# A nanobody against a DUF2939 protein from Inhella

The surface this nanobody covers is built from strands, rich in arginine and glutamate, with several hydrophobic side chains among them. It belongs to a DUF2939 domain-containing protein from Inhella.

Target sequence: MKPQPSLTFQRHWRWLYFGLGLLALPLLGWVFSGPHRADVTVVAKPWRRLVEIERRVLEMQSDWCDRLPAEAQGVERQMREDPSGQRGLAEYCRFRAPEWRRRRFAVADGEAPVPPFWPALELQNPGSPEGERAGRRLAEQELLLRAEDGREWTCRLSVADWQRLALGQQLRLQVDRFGVADCASFLAR

Starting nanobody: QVQLQESGGGLVQAGDSLRLSCAASGRFVEYYGMGWFRQAPGKEREFVAGIDDEGRITHYADFVKGRFTISRDNVKNTVYLQMNSLKPEDTAVYYCAATVNSDGLGKRSYYLYWGQGTQVTVSS

Here is the predicted structure of the unmutated complex.
């Protein structure tokens, strides 16, 4: 008596499709859930002001040898084909040269109502070749937002937008299905 | 404010390896360099290793002699100290700390925030 093939296989496939359908319905519902709004309170307004403090350091660099800086040290030359095709086969150099690099930050930080301010720099030997110079300024300000259920979000804002909002102010925050806040959602008015 | 939490301490045998972790949390943590310090009973806290905020500059105490490696994962805001070839004299409480000064990675006074410490014990 030959066993009948595939009846169990056909029923197994039907249950697999049924099982996939049951799993797909909650996934489709979740995918089609739109963003929602949360009522939040501004619980903190932290800010930070940083100034990059740079020094010249001797760094290994490479460039085409016709662009070698006057301060270059330890020059090693080799012939290379320019991948852009503009130079053809030309000398390519590896060398050490002084380069300005950020070595520390000057920092001022706080929270509203204390207004933001820039830190004192206290540069060492400014103007000398071994001295420090001020570099890039970084200004950051945030809102910490809390819903009644305890969920929190942090929004980095421009100074203007940040200054217009108050501690304790209630806002409506648009939040997507992944819990990610749209920090612009309470600014458009 | 930055909060630092060490983990990975424990009891090991001489010659073993151990990896310490320091998770940083708080506001603006991405701007901080990190250091490891240690303190044995009856001794002053001493510098072990430091790394800048970008992970490009490292500094080690002389007693490390290439046995320890500091690294960081800026996605997780976590700093690691891989300790190899451990000796009984490495027994101490290890502290993680944070600074904004890449030229002061070995200077204890430049570190603004400190963890609670994790015990490392190396038996002979």
């Amino acid at each position: 008596m030959k066993p009948q093939p595939s009846l169990t296989f056909q029923r197994h496939w039907r249950w697999l499709y049924f099982g996939l359908g049951l799993l797909a319905l909650p996934l489709l519902g979740w995918v089609f859930s739109g963003p929602h709004r949360a009522d939040v309170t501004v619980v903190a307004k932290p800010w930070r002001r940083l100034v990059e403090i740079e020094r010249r350091v001797l760094e290994m660099q490479s460039d085409w040898c016709d662009r070698l800086p006057a301060e270059a040290q330890g020059v090693e030359r080799q012939m290379r084909e320019d991948p852009s095709g503009q130079r053809g086969l030309a000398e390519y150099c590896r060398f050490r040269a002084p380069e300005w690099r950020r070595r520390r930050f000057a920092v001022a930080d706080g929270e509203a109502p204390v207004p933001p301010f820039w830190p004192a720099l206290e540069l060492q030997n400014p103007g000398s070749p071994e001295g420090e110079r001020a570099g890039r300024r970084l200004a950051e300000q945030e809102l910490l937002l809390r819903a009644e259920d305890g969920r929190e979000w942090t929004c980095r804002l421009s100074v203007a937008d940040w200054q217009r909002l108050a501690l304790g102010q209630q806002l409506r925050l648009q939040v997507d299905r992944f819990g990610v806040a749209d920090c612009a959602s309470f600014l458009a008015r | 404010q930055v909060q630092l939490q060490e983990s990975g301490g424990g009891l090991v045998q001489a010659g073993d390896s151990l990896r310490l972790s320091c998770a940083a949390s708080g506001r603006f943590v991405e701007y901080y360099g990190m250091g490891w310090f240690r303190q044995a009973p009856g001794k002053e806290r001493e510098f072990v290793a430091g790394i800048d905020d970008e992970g490009r500059i490292t500094h080690y105490a002389d007693f490390v002699k290439g046995r320890f490696t500091i690294s960081r994962d800026n996605v997780k805001n976590t700093v690691y100290l891989q300790m190899n070839s451990l000796k009984p004299e490495d027994t101490a409480v290890y502290y993680c700390a944070a600074t904004v000064n890449s030229d002061g990675l070995g200077k204890r006074s430049y570190y603004l925030y400190w963890g609670q410490g994790t015990q490392v014990t190396v038996s002979s």

Numbering is sequential along each chain, not by an antibody scheme. Initially, the binder's CDR1 loop lies against target Arg48, Leu50 and Glu140, CDR2 forms salt bridges with target Arg102, and CDR3 follows the target strand from Arg103 to Phe105.

Every structure and change in binding here comes from computation, not measurement. Each step mutates the running best nanobody and is compared with it.

## The strand beside CDR3

Is the serine 102 to proline variant worth synthesizing for tighter binding? No, it is predicted to bind worse. Binder Ser102 hydrogen-bonds to the backbone of target Arg103. Proline lacks an amide hydrogen and may disrupt that pairing, though the variant cannot be placed reliably.

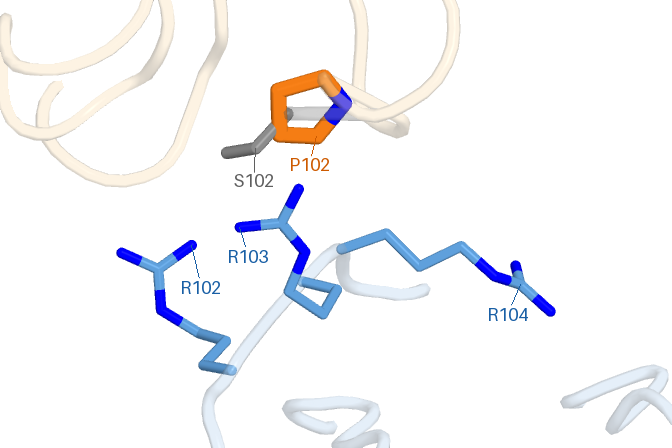
Serine 102 to proline, with the old side chain gray, the new one orange, and target Arg102, Arg103 and Arg104 blue. Here and below, any dashes link polar atoms that lie close in one sampled model; the text follows the consensus of the predictions, so the two can differ.

Should I worry that serine 102 to leucine might wreck binding? No, predicted binding improves greatly, and this becomes the running best. Leucine keeps the backbone pairing and packing with target Arg103, and may suit that arginine's hydrocarbon stem better. The binder also shifts, giving its Arg27 a salt bridge to target Glu140.

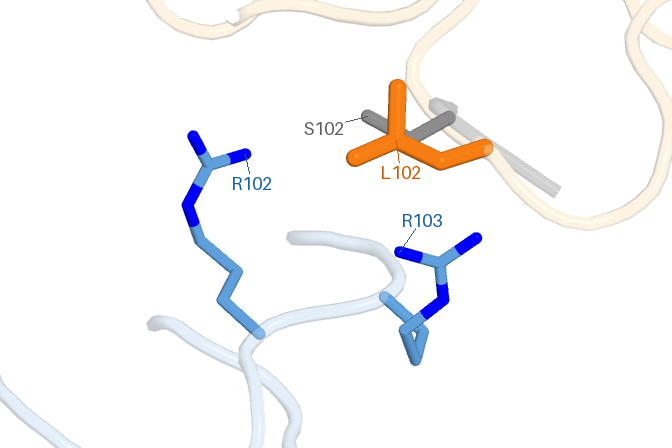
Serine 102 to leucine beside target Arg102 and Arg103.

## CDR1 and CDR3 across the strands

How would tyrosine 31 to isoleucine, valine 100 to methionine and asparagine 101 to aspartate change engagement? They weaken it sharply in the prediction. Binder Tyr31 and Val100 both touch target Phe105, while binder Asn101 meets target Arg104. With no dependable structure for the variant, no single mutation can be blamed.

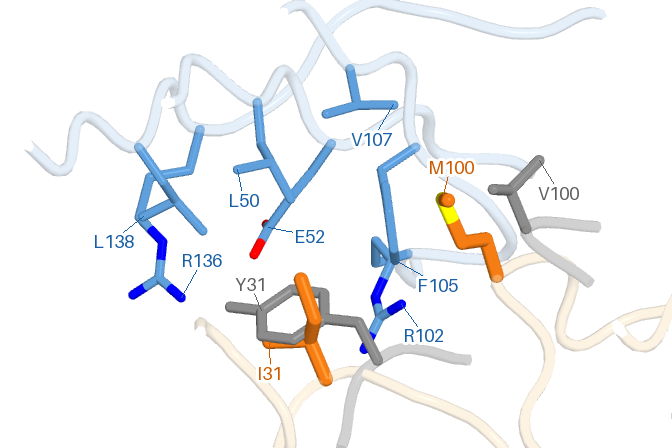
Tyrosine 31 to isoleucine and valine 100 to methionine near target Leu50, Phe105 and Leu138.

Is binding lower or higher after arginine 27 to tryptophan, asparagine 101 to leucine and leucine 102 to glutamate? Neither: it is predicted to be about the same, so the running best stays. Tryptophan trades salt bridges to target Glu140 and Glu142 for broader packing, while binder position 102 loses its backbone bond to target Arg103. Gains and losses may cancel.

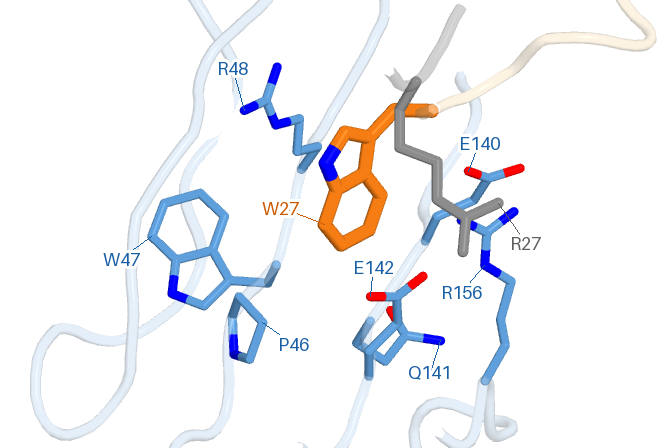
Arginine 27 to tryptophan among target Pro46, Trp47, Arg48 and Glu140.

What does valine 100 to phenylalanine do to binding? It greatly weakens predicted binding. Valine rests against target Phe105 and pairs with its backbone. The larger ring may not fit this arrangement of the loops, but no trustworthy pose emerges to confirm that.

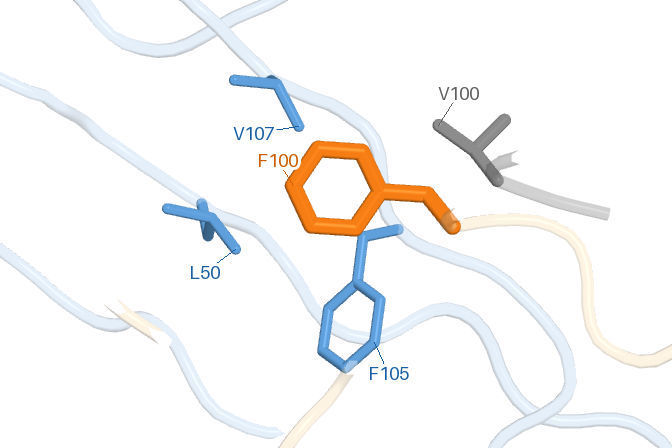
Valine 100 to phenylalanine near target Leu50, Phe105 and Val107.

Is a variant with arginine 27 to lysine and tyrosine 32 to phenylalanine worth making? Likely yes: it is predicted to bind better, and both mutations carry forward. Binder Arg27 sits near the like charges of target Arg48 and Arg156, a repulsion lysine may ease despite losing the salt bridges. Binder Phe32 adds hydrophobic contact with target Leu50. Either mutation could be responsible.

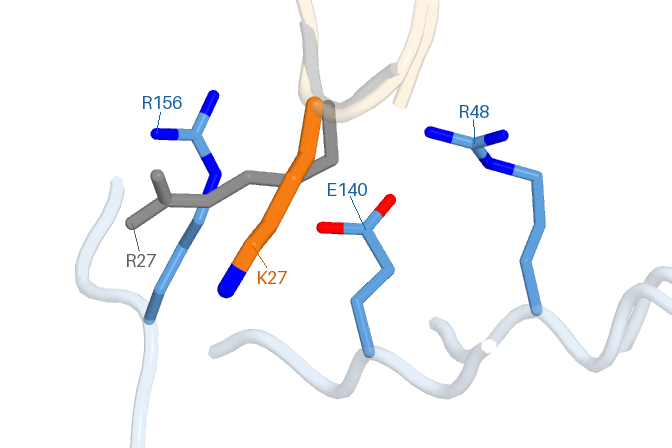
Arginine 27 to lysine near target Arg48, Glu140 and Arg156, with the old binder overlaid on the new pose.

Should I fear for binding with phenylalanine 28 to tryptophan and leucine 102 to phenylalanine? Yes, it is predicted to worsen greatly. Binder Phe28 nestles against target Leu50, Leu138 and Glu140, and binder Leu102 against target Arg103. Enlarging both may cause crowding, although the new contacts are uncertain.

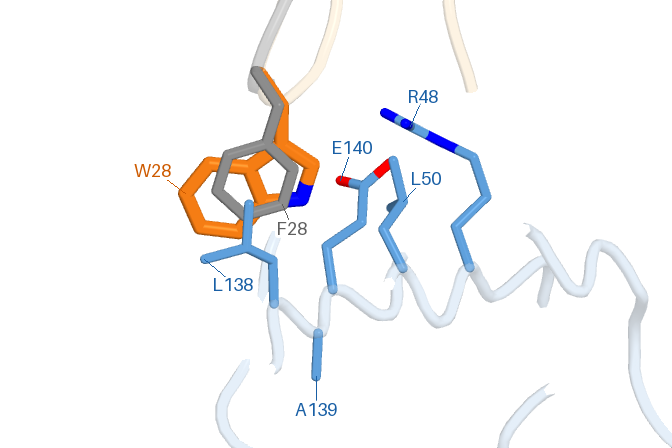
Phenylalanine 28 to tryptophan, overlaid on the earlier pose near target Leu50, Leu138 and Glu140.

How would phenylalanine 32 to tyrosine and leucine 102 to phenylalanine alter engagement? They weaken it in the model. Binder residue 32 leaves target Leu50 and Phe105 to hydrogen-bond with target Arg48, while binder Phe102 adds contact with target Arg102 and Phe105. The pose shifts, and the contacts do not clearly explain the loss.

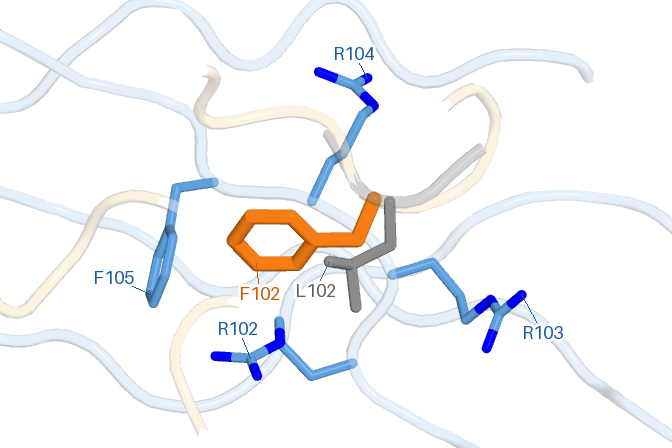
Leucine 102 to phenylalanine along target Arg102 to Phe105.

Is binding lower or higher after phenylalanine 32 to tyrosine, valine 100 to phenylalanine and leucine 102 to phenylalanine? Higher, by prediction, making this the running best. Binder Phe100 keeps valine's contacts with target Phe105 and Val107 and extends to target Leu50, plausibly covering this hydrophobic patch better as the binder resettles.

Only Phe100 separates this variant from the previous one, so it earns the credit here. The same mutation is harmful alongside binder Arg27 and Leu102, so its value depends on the surrounding sequence.

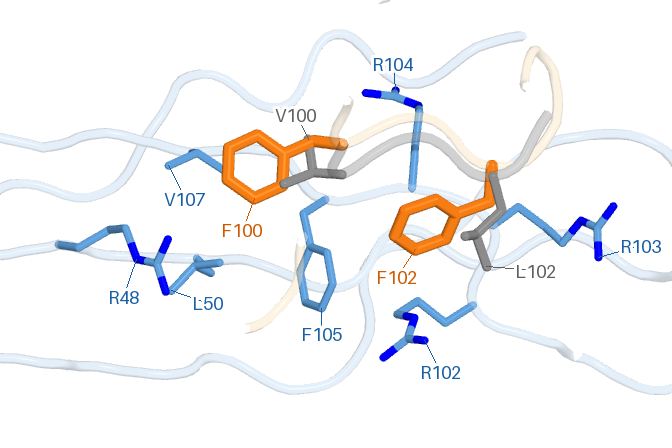
Valine 100 to phenylalanine and leucine 102 to phenylalanine near target Leu50, Arg103, Phe105 and Val107.

## CDR1 and the charged residues around it

What do phenylalanine 28 to glycine, tyrosine 31 to alanine and phenylalanine 100 to isoleucine do to binding? They severely weaken it in the prediction. Binder Phe28 lies along target Pro46 to Arg48, while binder Tyr31 and Phe100 share target Leu50 and Phe105. Removing these rings probably strips away much of the packing, and no convincing complex results.

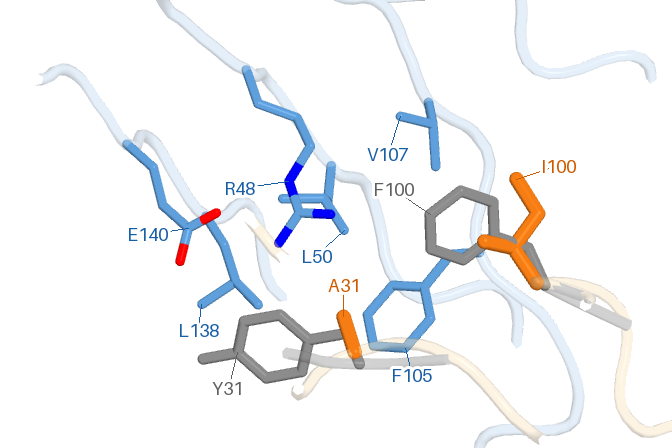
Phenylalanine 100 to isoleucine and tyrosine 31 to alanine, overlaid on the earlier pose near target Leu50 and Phe105.

Is phenylalanine 28 to leucine with aspartate 53 to serine worth synthesizing? No, expected binding is far worse. Leucine may not match the ring's reach across target Trp47, Arg48 and Glu142, and serine cannot keep aspartate's salt bridge to target Arg102. The variant's placement is unresolved, and either loss could matter.

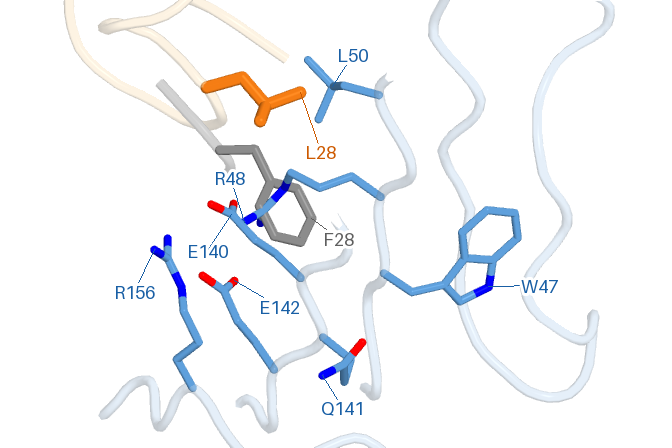
Phenylalanine 28 to leucine among target Trp47, Arg48, Glu140 and Glu142.

Should I worry about glutamate 30 to phenylalanine with arginine 56 to asparagine? No, predicted binding holds about steady, and the running best stays. Binder Glu30 pairs with target Arg156 but sits near target Glu140. Likewise, binder Arg56 pairs with target Glu59 but sits near target Arg101. Each mutation removes both attraction and repulsion, which may balance out, and the new ring still touches target Arg156.

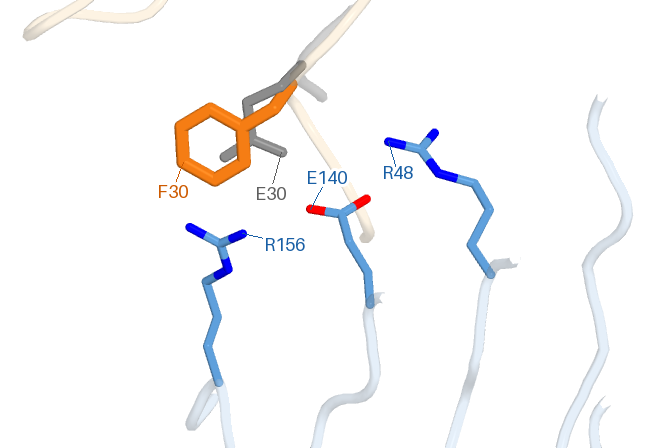
Glutamate 30 to phenylalanine near target Arg48, Glu140 and Arg156.

How would lysine 27 to leucine change engagement? Modelled engagement becomes far weaker. Lysine leans on target Pro46 and forms a salt bridge with target Glu111. Losing that bridge may matter in this pose, though leucine's position is uncertain and an earlier combination tolerates uncharged tryptophan here.

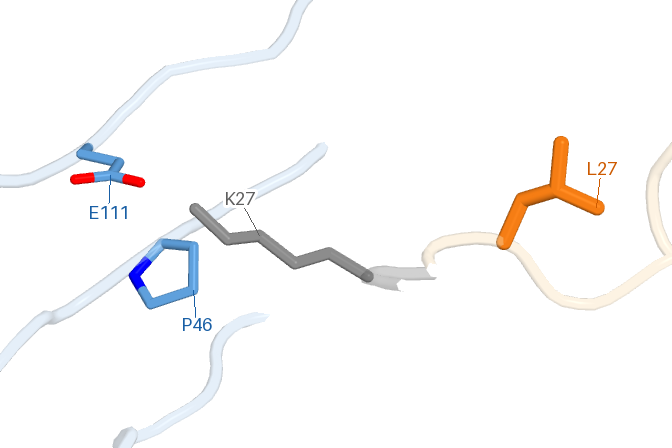
Lysine 27 to leucine, overlaid on the earlier pose near target Pro46 and Glu111.

Is binding lower or higher after tyrosine 31 to tryptophan and aspartate 103 to glutamate? It is predicted to be lower. Tryptophan keeps tyrosine's packing and adds a hydrogen bond to target Glu140. The longer glutamate retains the salt bridge to target Arg55, but loses the one to target Arg103 and approaches target Glu132. That poorer charge match may contribute.

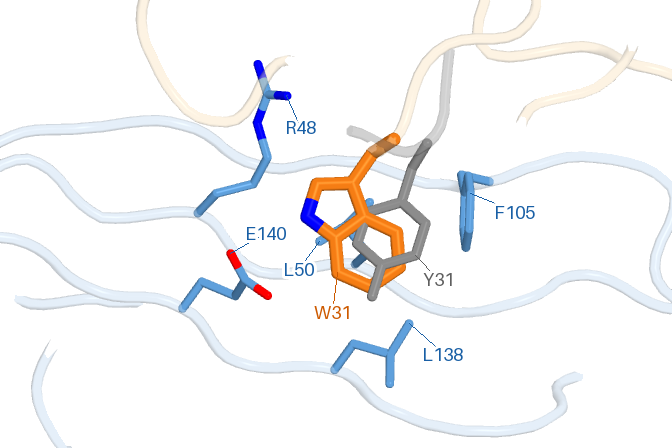
Tyrosine 31 to tryptophan among target Leu50, Phe105, Leu138 and Glu140.

## The loops and the target's arginines

What do phenylalanine 28 to leucine, arginine 56 to lysine and phenylalanine 102 to lysine do to binding? They weaken computed binding greatly. The binder gives up rings that rest on target Arg48 and Arg103, and its Lys102 would bring positive charge to an arginine-rich strand. Both explanations remain tentative without a reliable structure.

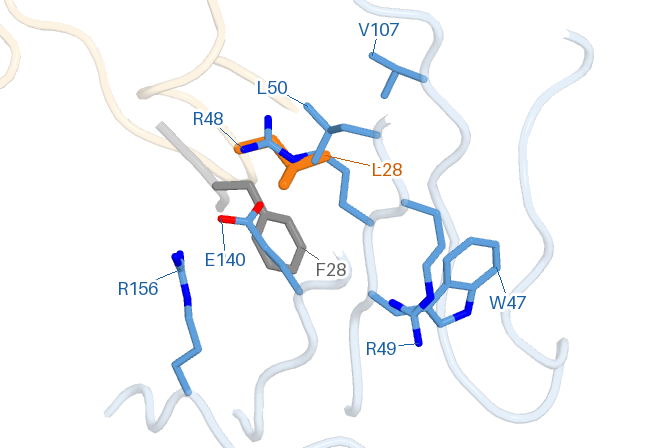
Phenylalanine 28 to leucine, overlaid on the earlier pose near target Trp47, Arg48 and Glu140.

Is it worth making asparagine 101 to tyrosine, phenylalanine 102 to glutamine and aspartate 103 to leucine together? No, predicted binding is much worse. The original residues lie along target Arg103 to Phe105, with the aspartate bridging target Arg55 and Arg103. Leucine cannot supply that charge, but the variant has no settled pose and the effects cannot be separated.

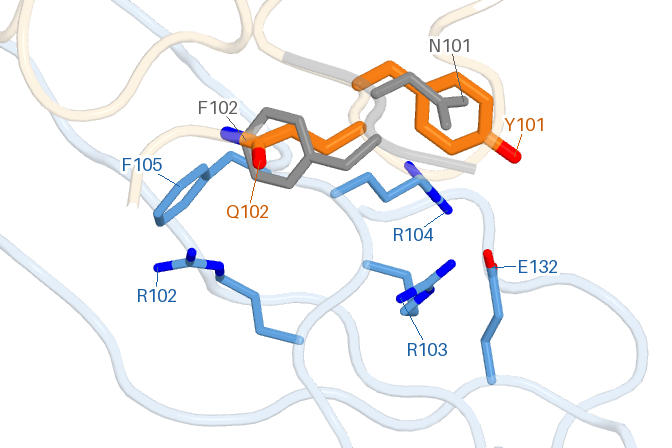
Asparagine 101 to tyrosine and phenylalanine 102 to glutamine, overlaid on the earlier pose along target Arg102 to Phe105.

Should I be concerned about lysine 27 to serine, arginine 56 to leucine and phenylalanine 102 to valine? Yes, binding is predicted to fall steeply. Salt bridges to target Glu111 and Glu59 disappear, and valine keeps the backbone pairing but no longer reaches target Phe105. Binder Phe28 also slides off target Pro46 and Trp47. Serine's new hydrogen bond to target Glu140 apparently cannot compensate.

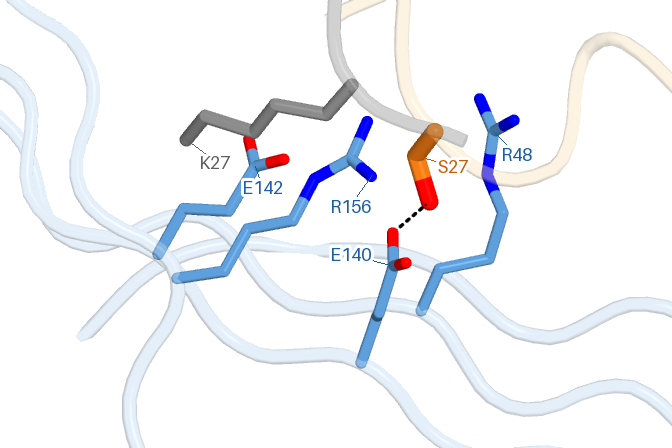
Lysine 27 to serine near target Arg48 and Glu140, with the old binder overlaid on the new pose.

## The whole interface

The best design overall differs from the start by arginine 27 to lysine, valine 100 to phenylalanine and serine 102 to phenylalanine. It is predicted to bind far better, with a confidently modelled interface.

Final nanobody: QVQLQESGGGLVQAGDSLRLSCAASGKFVEYYGMGWFRQAPGKEREFVAGIDDEGRITHYADFVKGRFTISRDNVKNTVYLQMNSLKPEDTAVYYCAATFNFDGLGKRSYYLYWGQGTQVTVSS

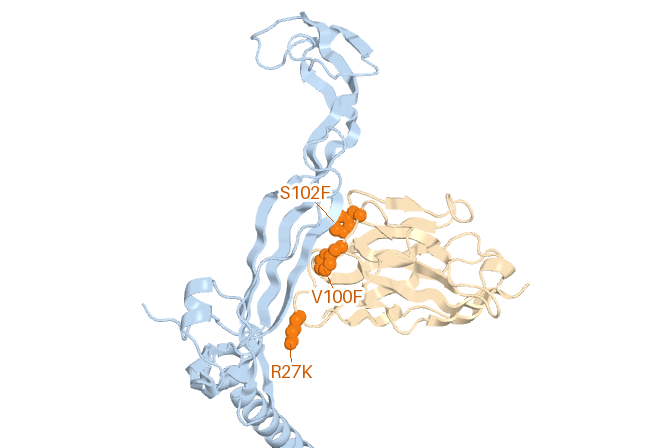
The final complex, with the target pale blue, the binder pale orange and side chains that differ from the start as orange spheres.

The predictions favor aromatic packing bordered by complementary charges. Binder Tyr31 and Phe100 cover the patch around target Leu50 and Phe105, while binder Phe28 spans target Arg48 and Glu140. Binder positions 100 and 102 pair with the target's backbone, and 102 suits a large hydrophobic side chain. Phe100 helps in the company of binder Lys27 and Phe102, so these are best kept together.

Around that core, the favored design sets binder Lys27 against target Glu111, binder Asp53 and Glu54 against target Arg102, and binder Asp103 against target Arg55 and Arg103. Binder Glu30 and Arg56 appear replaceable, at least as a pair.

The predictions argue against proline at binder position 102 and leucine at 27. They also disfavor replacing binder Phe28, Tyr31 or Asp103, although that evidence comes only from combined mutations.